# Tuning a minibinder against pyroglutamyl-peptidase 1-like

The target is a pyroglutamyl-peptidase 1-like protein from Ditrysia, or possibly one domain of it. The site of interest spans its N-terminal helix, a nearby strand and a second helix.

Target sequence: MSSHLDDLFKPLVLITGFGPFINHPVNASWEAVKIMNKDEIEKKHNVDLVQIEIPVTYENVDEFVPAIWKTHTPKLMIHVGVSSRGKCLEIESQAHRKGYTRPDYFDKCPANNTCTSEGAIRIQTKLDVERISNAFNGDNPPETKIRTEVSKDAARYLCEYIYYTSLSIDSTRTLFVHVPAMDIYTPQETARALERILDLCMEQINELDADLVNKMKEARLEEQK

The starting design is a helical minibinder of 88 residues: GLSAPERLRLEIQRRKRVAIRGIREALEEAAELGGTLSDAVAVRIMSMMVAAPEDRDEFEELVAMVKALNGTFDENPRLQELVEEWYQ

Here is the predicted structure of the unmutated complex.
């Protein structure tokens, strides 16, 4: 196997944070994402990690997110956004296609208040979010400041819009995490938490990929009988 | 400087150029070593090519390189789907 082929096929992990929006010139999500320990993550999981700042506009999500998936075909996609009222990390279980009535940074809404991506009214991630949240919280004592909860309502704005867009492309490799404002967790605390969540996602994806290989081996053996 | 959308557009374009360079280097190395590509490897390379080349001559050159290294290319329906996807 060519050494250039090995480099070419190194799996890619993408994690996005949002840029500024009205009355929020600094976004907690991007501040945390940009300081995640890229080298440590890449070494631990043998992946390339790409950290991306996404503008808070429906048009930019529609333009860039499908292009990212098509160009990169990531092994894992994590979207991160801020919840101004949040008190902890929220692991979002699902996203809805419709209900996008809040205008973006340029005062635009998507046509008919609906995601451009076609698909079901609601899409759930295939990642086991309860398992992620339980494992995260199990690492920490109950009195610990940093914790996660599972959420079913990502609030029908750019956060849910980008989540639906990526879920509609690959729900087996997509997660959304809402993070609280920086007065609740520092960017450093949030970055460390996101690194642990990334680790937990990678465990499930590696299990899924291994299981698919085993099922294909079993199917070939049955055909040979 | 650059706005966040402009930085993202530039990053996507940079990654497309890196991908094309990587694909070409891998195919050239395989050819120099007298190797072949399995159907699985050919499909993975073609999947990366669907989004990356913007120039038809460049895409067709890379496809020709893959065909030279994978003897069952024309008989593989998945590879034909990927070629058609680029032209669409």
């Amino acid at each position: 196997m060519s050494s250039h082929l090995d480099d070419l096929f190194k799996p890619l992990v993408l994690i996005t944070g949002f840029g500024p929006f009205i009355n929020h010139p600094v976004n907690a999500s991007w501040e945390a994402v940009k300081i995640m320990n890229k080298d440590e993550i890449e070494k631990k999981h043998n992946v390339d990690l790409v950290q991306i700042e996404i503008p808070v506009t429906y048009e930019n999500v529609d333009e860039f997110v499908p292009a990212i998936w098509k160009t990169h075909t990531p092994k894992l996609m994590i979207h991160v956004g801020v919840s101004s009222r949040g008190k902890c990390l929220e692991i979002e279980s699902q996203a809805h296609r419709k209900g996008y009535t809040r205008p973006d940074y340029f005062d635009k809404c998507p046509a008919n208040n609906t995601c451009t991506s076609e698909g079901a009214i609601r899409i759930q991630t295939k990642l086991d979010v309860e398992r992620i949240s339980n494992a995260f919280n199990g690492d920490n004592p109950p009195e610990t400041k940093i914790r996660t909860e599972v959420s079913k309502d990502a609030a029908r704005y750019l956060c849910e819009y980008i989540y639906y867009t990526s879920l509609s492309i690959d729900s087996t490799r997509t997660l959304f995490v809402h993070v609280p404002a920086m007065d609740i967790y520092t960017p450093q605390e949030t970055a460390r938490a996101l690194e642990r969540i990334l680790d937990l996602c990678m465990e499930q994806i590696n299990e899924l990929d291994a299981d698919l290989v085993n099922k294909m081996k079993e199917a070939r053996l049955e055909e040979q009988k | 400087g650059l706005s966040a959308p402009e930085r993202l557009r530039l990053e996507i374009q940079r990654r497309k150029r890196v991908a094309i360079r990587g694909i070409r280097e891998a195919l050239e190395e395989a050819a120099e070593l007298g190797g072949t590509l399995s159907d699985a490897v050919a499909v993975r390379i073609m999947s990366m090519m669907v989004a990356a080349p913007e120039d038809r001559d460049e895409f067709e050159e890379l496809v020709a390189m893959v065909k030279a290294l994978n003897g069952t290319f024309d008989e593989n329906p998945r590879l034909q789907e990927l070629v058609e996807e680029w032209y669409q």

All structures and binding outcomes here come from computer prediction, not from laboratory measurement. Each variant makes one or more swaps in the current lead, the best binder so far, and is compared with it.

## R15A

Arg15 sits on helix 1 of the starting binder, which has no reliable placement on the target and so no contacts to read. With R15A introduced, predicted affinity rises, and this variant becomes the current lead. Ala15 just brushes the target's Thr71 and His72, suggesting that a long, charged arginine gets in the way here.

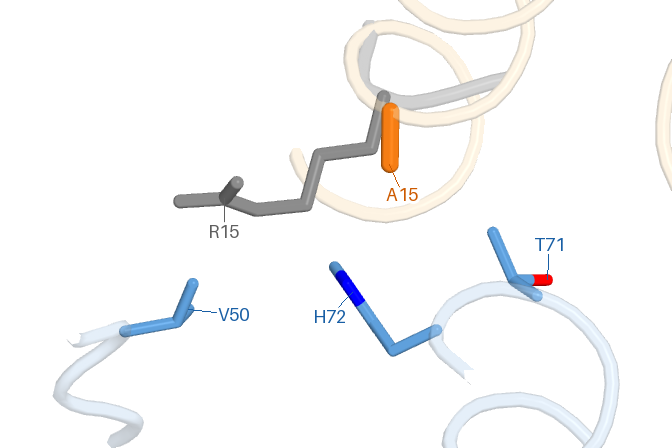
R15A beside target Val50, Thr71 and His72, with the old side chain in gray, the new one in orange and target residues in blue. Here and below, any dashes link polar atoms that lie close in one sampled model; the description keeps to bonds found in a majority of the models.

## R44D

Arg44, on binder helix 2, rests against the target's Phe9. If R44D is introduced, the forecast is a severe loss of binding. The binder no longer settles into a clear position, probably because short, negative aspartate cannot cover an aromatic ring as arginine can.

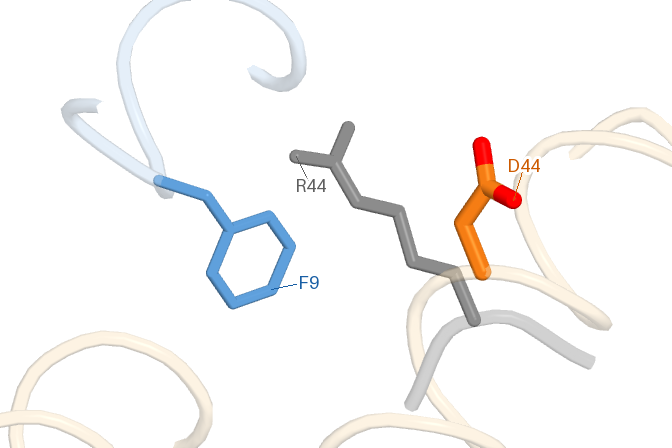
R44D with target Phe9.

## E25A

Glu25, on binder helix 1, lies against the target's His4. The computed verdict on E25A is a much poorer binder. No dependable complex emerges, so at this stage the interface may rely on the longer side chain's contact with the histidine.

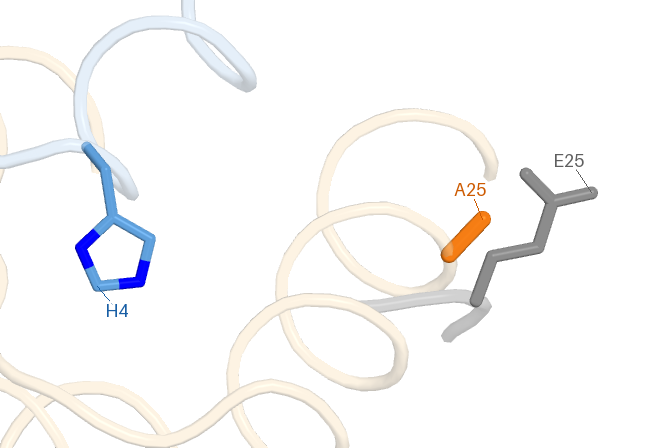
E25A with target His4.

## I12T

Ile12, on binder helix 1, presses against the target's Phe64. On this prediction, I12T would make binding far weaker. The binder's placement becomes uncertain. Threonine is smaller and polar, and likely a poor partner for the hydrophobic ring.

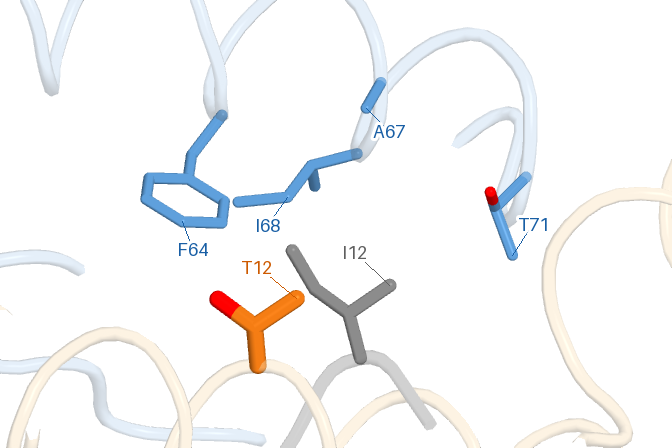
I12T with target Phe64, Ala67, Ile68 and Thr71.

## A40E

Ala40, on binder helix 2, has no consistent contact with the target. A40E leaves the design a far weaker predicted binder, without a well-defined bound position. The contacts do not explain why.

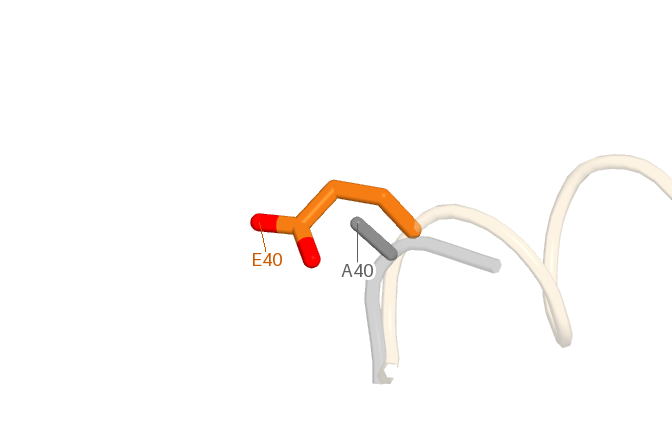
A40E laid onto the earlier design's pose, with no target residue close enough to draw.

## E29P

Glu29, on binder helix 1, nestles against the target's Ser2 and His4, hydrogen bonding to Ser2 and to the backbone of Ser3 and His4. The modelled effect of E29P is strongly unfavorable. No reliable docking remains, presumably because proline cannot make those bonds and tends to distort a helix.

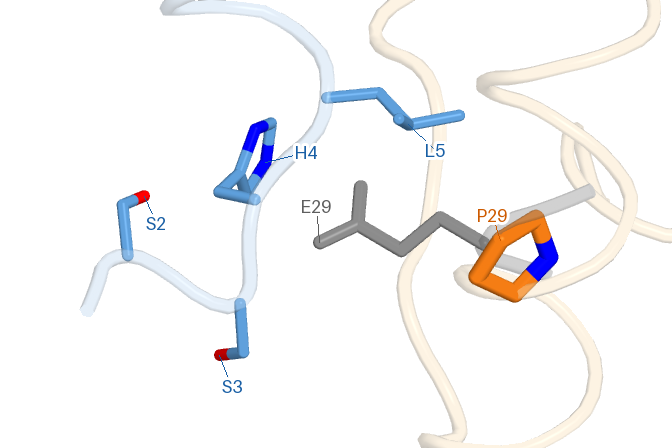
E29P with target Ser2, Ser3, His4 and Leu5.

## G22K

The current lead still carries only R15A, and its Gly22, in helix 1, grazes the target's Leu8. With G22K introduced, computed affinity rises, and the swap is kept.

Lys22 lies along target Asp7 and Leu8 and forms a salt bridge with target Asp48. Elsewhere, binder Ile12, Ala15 and Lys16 settle against target Ile68, His72 and Thr71, respectively. Lysine seems to suit this spot by offering a hydrocarbon stem to the leucine and a positive tip to the acids.

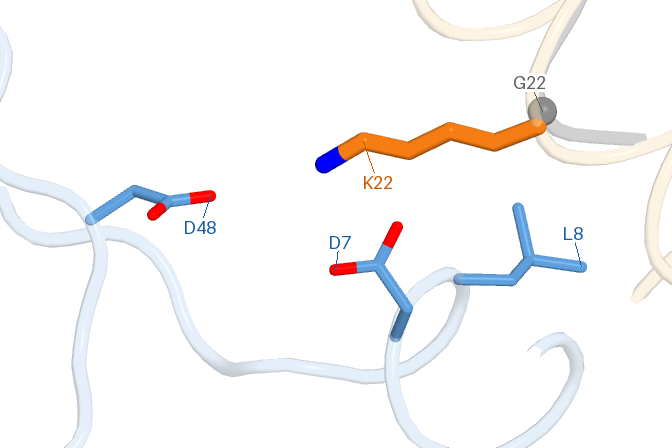
G22K with target Asp7, Leu8 and Asp48.

## A19I

Ala19, a helical turn away on the binder, makes only glancing contact with the target's Leu8. If A19I is introduced, binding is expected to improve, so it joins the current lead.

Ile19 itself only skims target Leu8 and Thr71. However, binder Lys22 moves its salt bridge from target Asp48 to Asp7, binder Arg44 gains a hydrogen bond to the backbone of target Phe9, and binder Ile45 loses its packing with target Leu8. The benefit may come from this reseating.

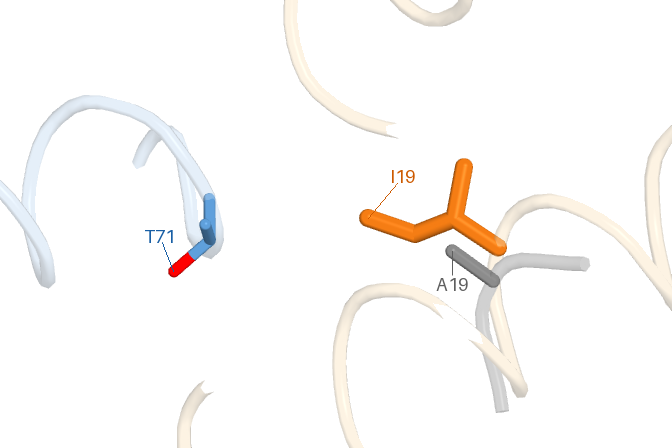
A19I with target Thr71.

## I12L and E25A

Binder Ile12 now sits loosely by the target's Phe64, Ala67, Ile68 and Thr71, while binder Glu25 still meets target His4. The predicted verdict on I12L with E25A is an improved binder, and both swaps carry forward.

Leu12 fits against target Phe64 and Ile68, and Ala25 keeps the His4 contact. Snugger hydrophobic packing may help, but neither swap can be credited alone. E25A was very costly earlier, so its effect appears to depend on the surrounding sequence.

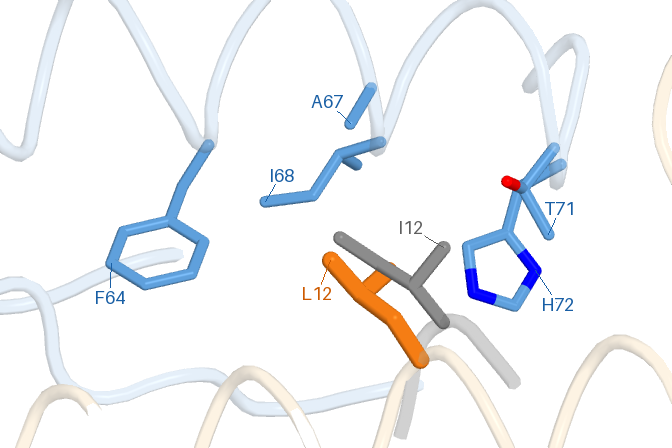
I12L with target Phe64, Ala67, Ile68, Thr71 and His72.

## A30V

Ala30, late in binder helix 1, has no regular partner on the target. On this prediction, A30V would make binding about the same, and the current lead stays. Val30 only just reaches target Ser2, probably too lightly to matter.

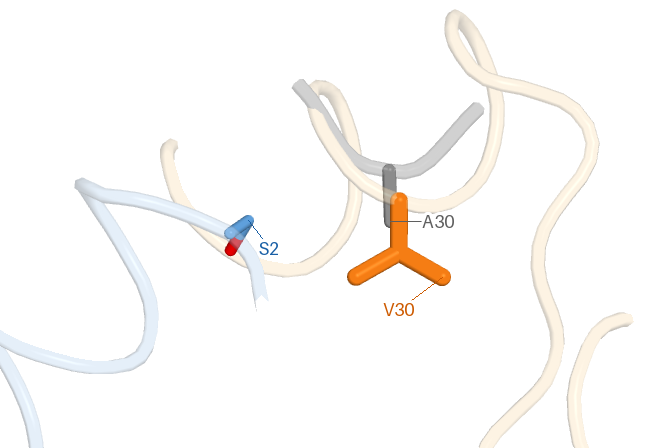
A30V with target Ser2.

## A4G and L12I

In binder helix 1, Ala4 brushes the target's Pro55, and Leu12 leans on the target's Phe64 and Ile68. A4G with L12I leaves the design a roughly equal predicted binder, and the pair is not adopted. Both new residues retain the old contacts, which suggests that leucine and isoleucine can do the same job at position 12.

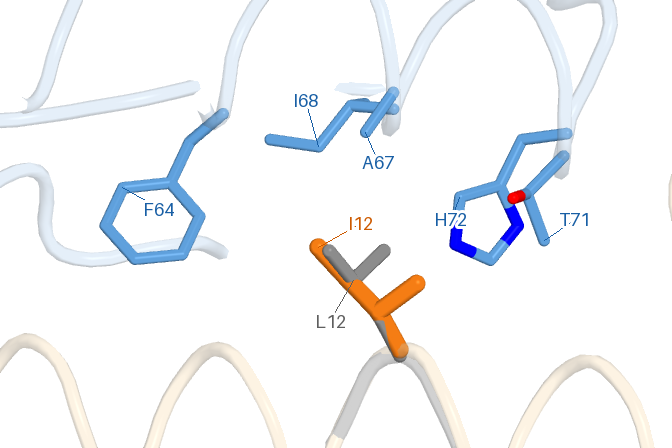
L12I with target Phe64, Ala67, Ile68, Thr71 and His72.

## L79A

Leu79, on binder helix 4, makes no lasting contact with the target. The computed effect of L79A is essentially neutral, so the current lead stands. Ala79 finds no partner either, as expected for a position outside the interface.

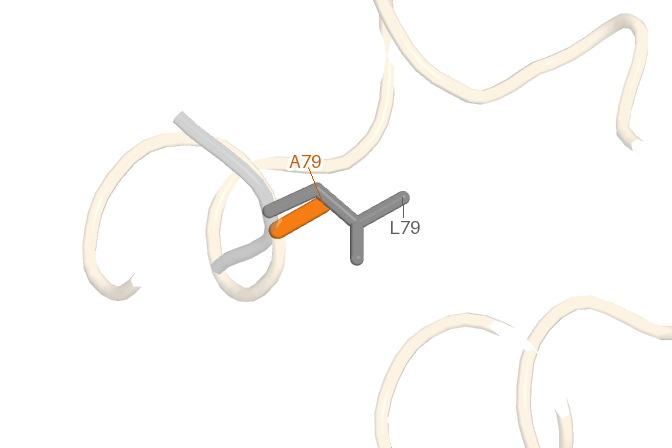
L79A, with no target residue near enough to draw.

## L12I, A30V and P53V

Binder Leu12 contacts the target's Phe64 and Ile68, whereas binder Ala30 and the loop residue Pro53 have no steady partners. With L12I, A30V and P53V introduced, predicted affinity rises, and all three enter the current lead.

Ile12 rests on target Phe64, Val30 grazes target Ser2, and Val53 stays out of contact. The first two swaps have appeared in neutral variants, but P53V is untested alone, so the gain belongs to the combination. The contacts offer no clear reason for it.

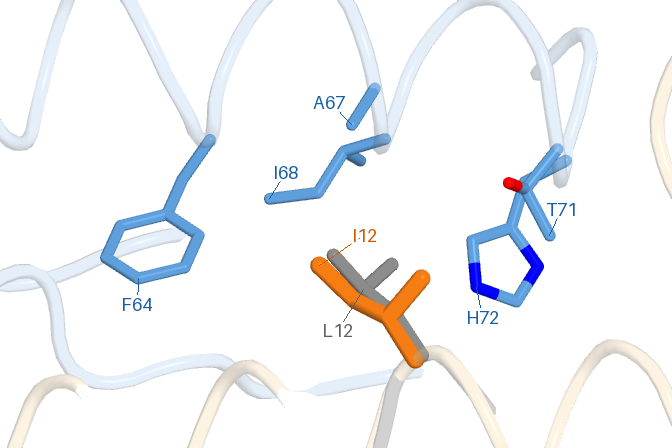
L12I among target Phe64, Ala67, Ile68, Thr71 and His72.

## P5R and L33N

Pro5, early in binder helix 1, tucks against the target's Pro55, Asn60 and Phe64. Binder Leu33, at the helix's far end, has no stable target contact. If P5R and L33N are introduced, the forecast is little change in binding, and neither is kept.

Arg5 stays against target Phe64, hydrogen bonds to Asn60 and forms a salt bridge with Glu63, while binder Asn33 remains unengaged. Binder Ala4 and Leu8 gain packing with target Pro55, and binder Glu11 hydrogen bonds to target His72. However, binder Leu8 leaves target Ile52, and binder Arg9 loses its own bridge to Glu63. The gains and losses plausibly cancel.

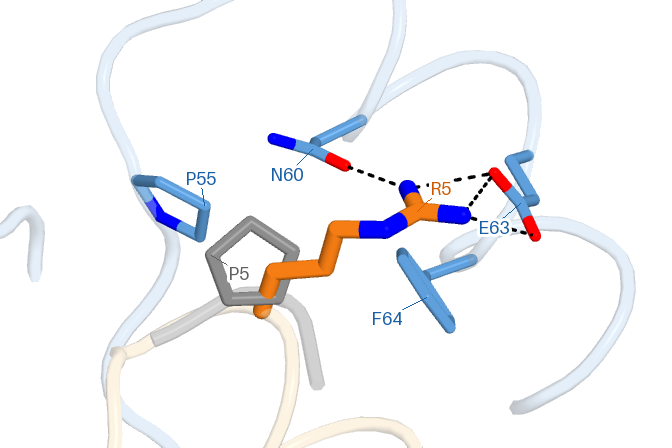
P5R with target Pro55, Asn60, Glu63 and Phe64.

## A26T and R44Y

Ala26, on binder helix 1, fits against the target's His4 and Leu5, and Arg44, on binder helix 2, covers target Phe9. The modelled verdict on A26T with R44Y is a badly impaired binder.

Thr26 keeps its neighbors, reaches target Leu8 and hydrogen bonds to the backbone of His4, while Tyr44 still meets Phe9. Packing also grows at target Pro55 and His72. But binder Glu29 loses its hydrogen bonds to target Ser2 and the Ser3 backbone, and binder Ile45 comes off Phe9. Added bulk may disturb the fit along the target's N-terminal helix, though either swap could be responsible.

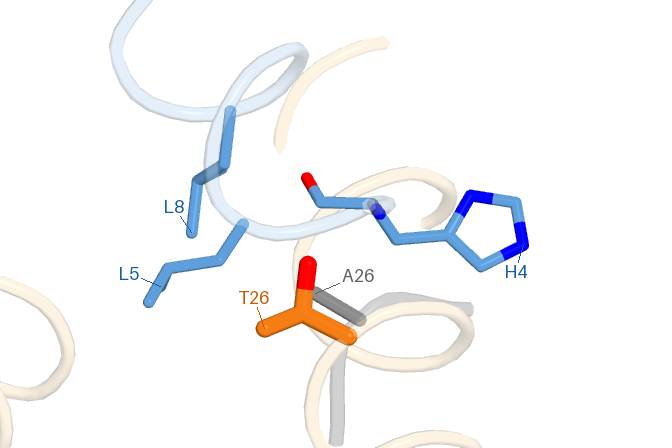
A26T with target His4, Leu5 and Leu8.

## G35E

Gly35 lies in a binder loop, without a persistent target contact. G35E leaves the binder about equally good in the prediction and is set aside. Glu35 hydrogen bonds to the backbone of target Met1, but a bond to a potentially mobile chain end may be worth little.

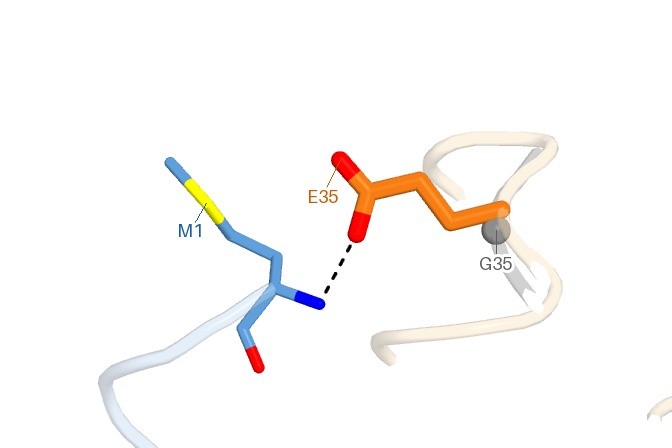
G35E with target Met1.

## E29Q

Binder Glu29 still hydrogen bonds to the target's Ser2 and the backbone of Ser3 and His4. The predicted effect of E29Q is about neutral, and the current lead is unchanged. Gln29 retains only the packing and backbone bond with His4. The negative charge therefore seems dispensable, and proline's earlier cost more likely reflects helix distortion or the loss of all these bonds.

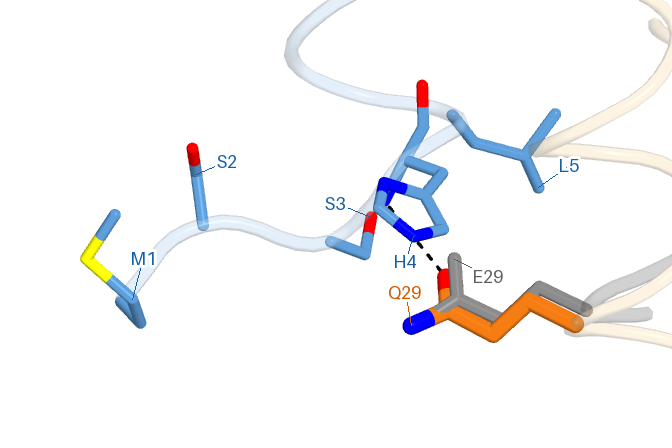
E29Q with target Met1, Ser2, Ser3, His4 and Leu5.

## K22R

Binder Lys22 lies across the target's Asp7 and Leu8, forming a salt bridge with Asp7. With K22R introduced, computed affinity falls, so lysine stays. Arg22 makes only faint contact with target Asp7, Leu8 and Asp48. The charge is unchanged, which suggests that arginine's broad, flat tip fits less well.

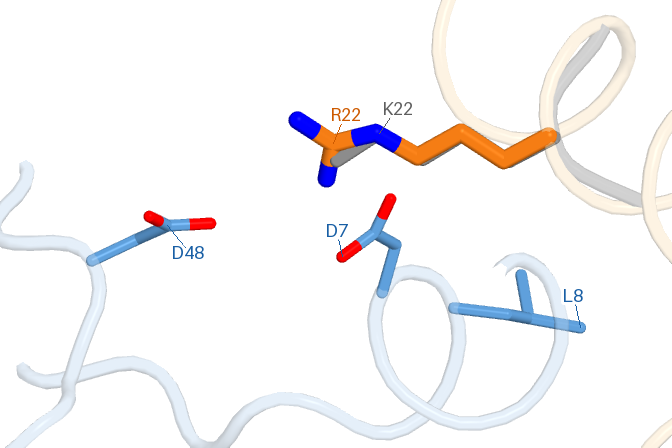
K22R with target Asp7, Leu8 and Asp48.

## The final design: R15A, A19I, G22K, E25A, A30V and P53V

The best design overall comes from the variant combining L12I, A30V and P53V. It carries six net swaps, with position 12 back at isoleucine. It is predicted to bind far better than the start, with a confidently modelled interface.

Final sequence: GLSAPERLRLEIQRAKRVIIRKIRAALEEVAELGGTLSDAVAVRIMSMMVAAVEDRDEFEELVAMVKALNGTFDENPRLQELVEEWYQ

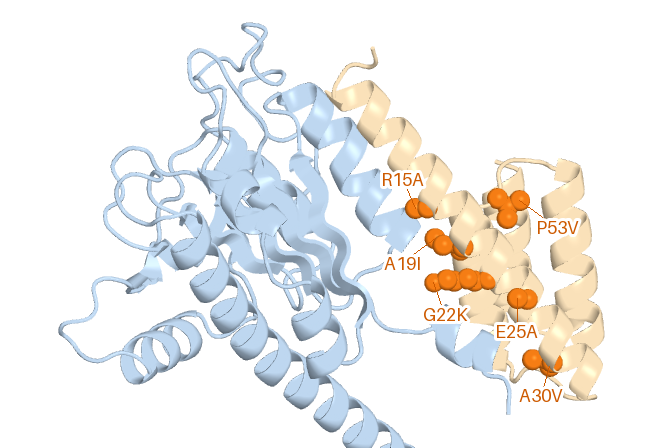
The whole final complex, with the target in pale blue, the binder in pale orange and side chains that differ from the start as orange spheres.

## What this target wants from a binder

The predictions favor covering two hydrophobic patches. Around target Phe64, the binder supplies Pro5, Leu8, Arg9 and Ile12, with Arg9 also pairing with target Glu63. Position 12 suits isoleucine or leucine, and nearby position 15 does better with alanine than arginine.

The other patch, target Leu5, Leu8 and Phe9, is covered by binder Ile23, Ala26, Val41, Arg44, Ile45 and Met48. Around it, the predictions favor isoleucine at binder position 19, lysine at 22 to pair with target Asp7, and glutamate or glutamine at 29 to hydrogen bond with the target's N-terminal backbone.

They disfavor threonine at binder position 12, arginine in place of Lys22, proline at 29, acidic residues at 40 or 44, and Thr26 combined with Tyr44. Alanine at 25 calls for care: it is part of the best predicted binder, yet is very costly in an earlier background.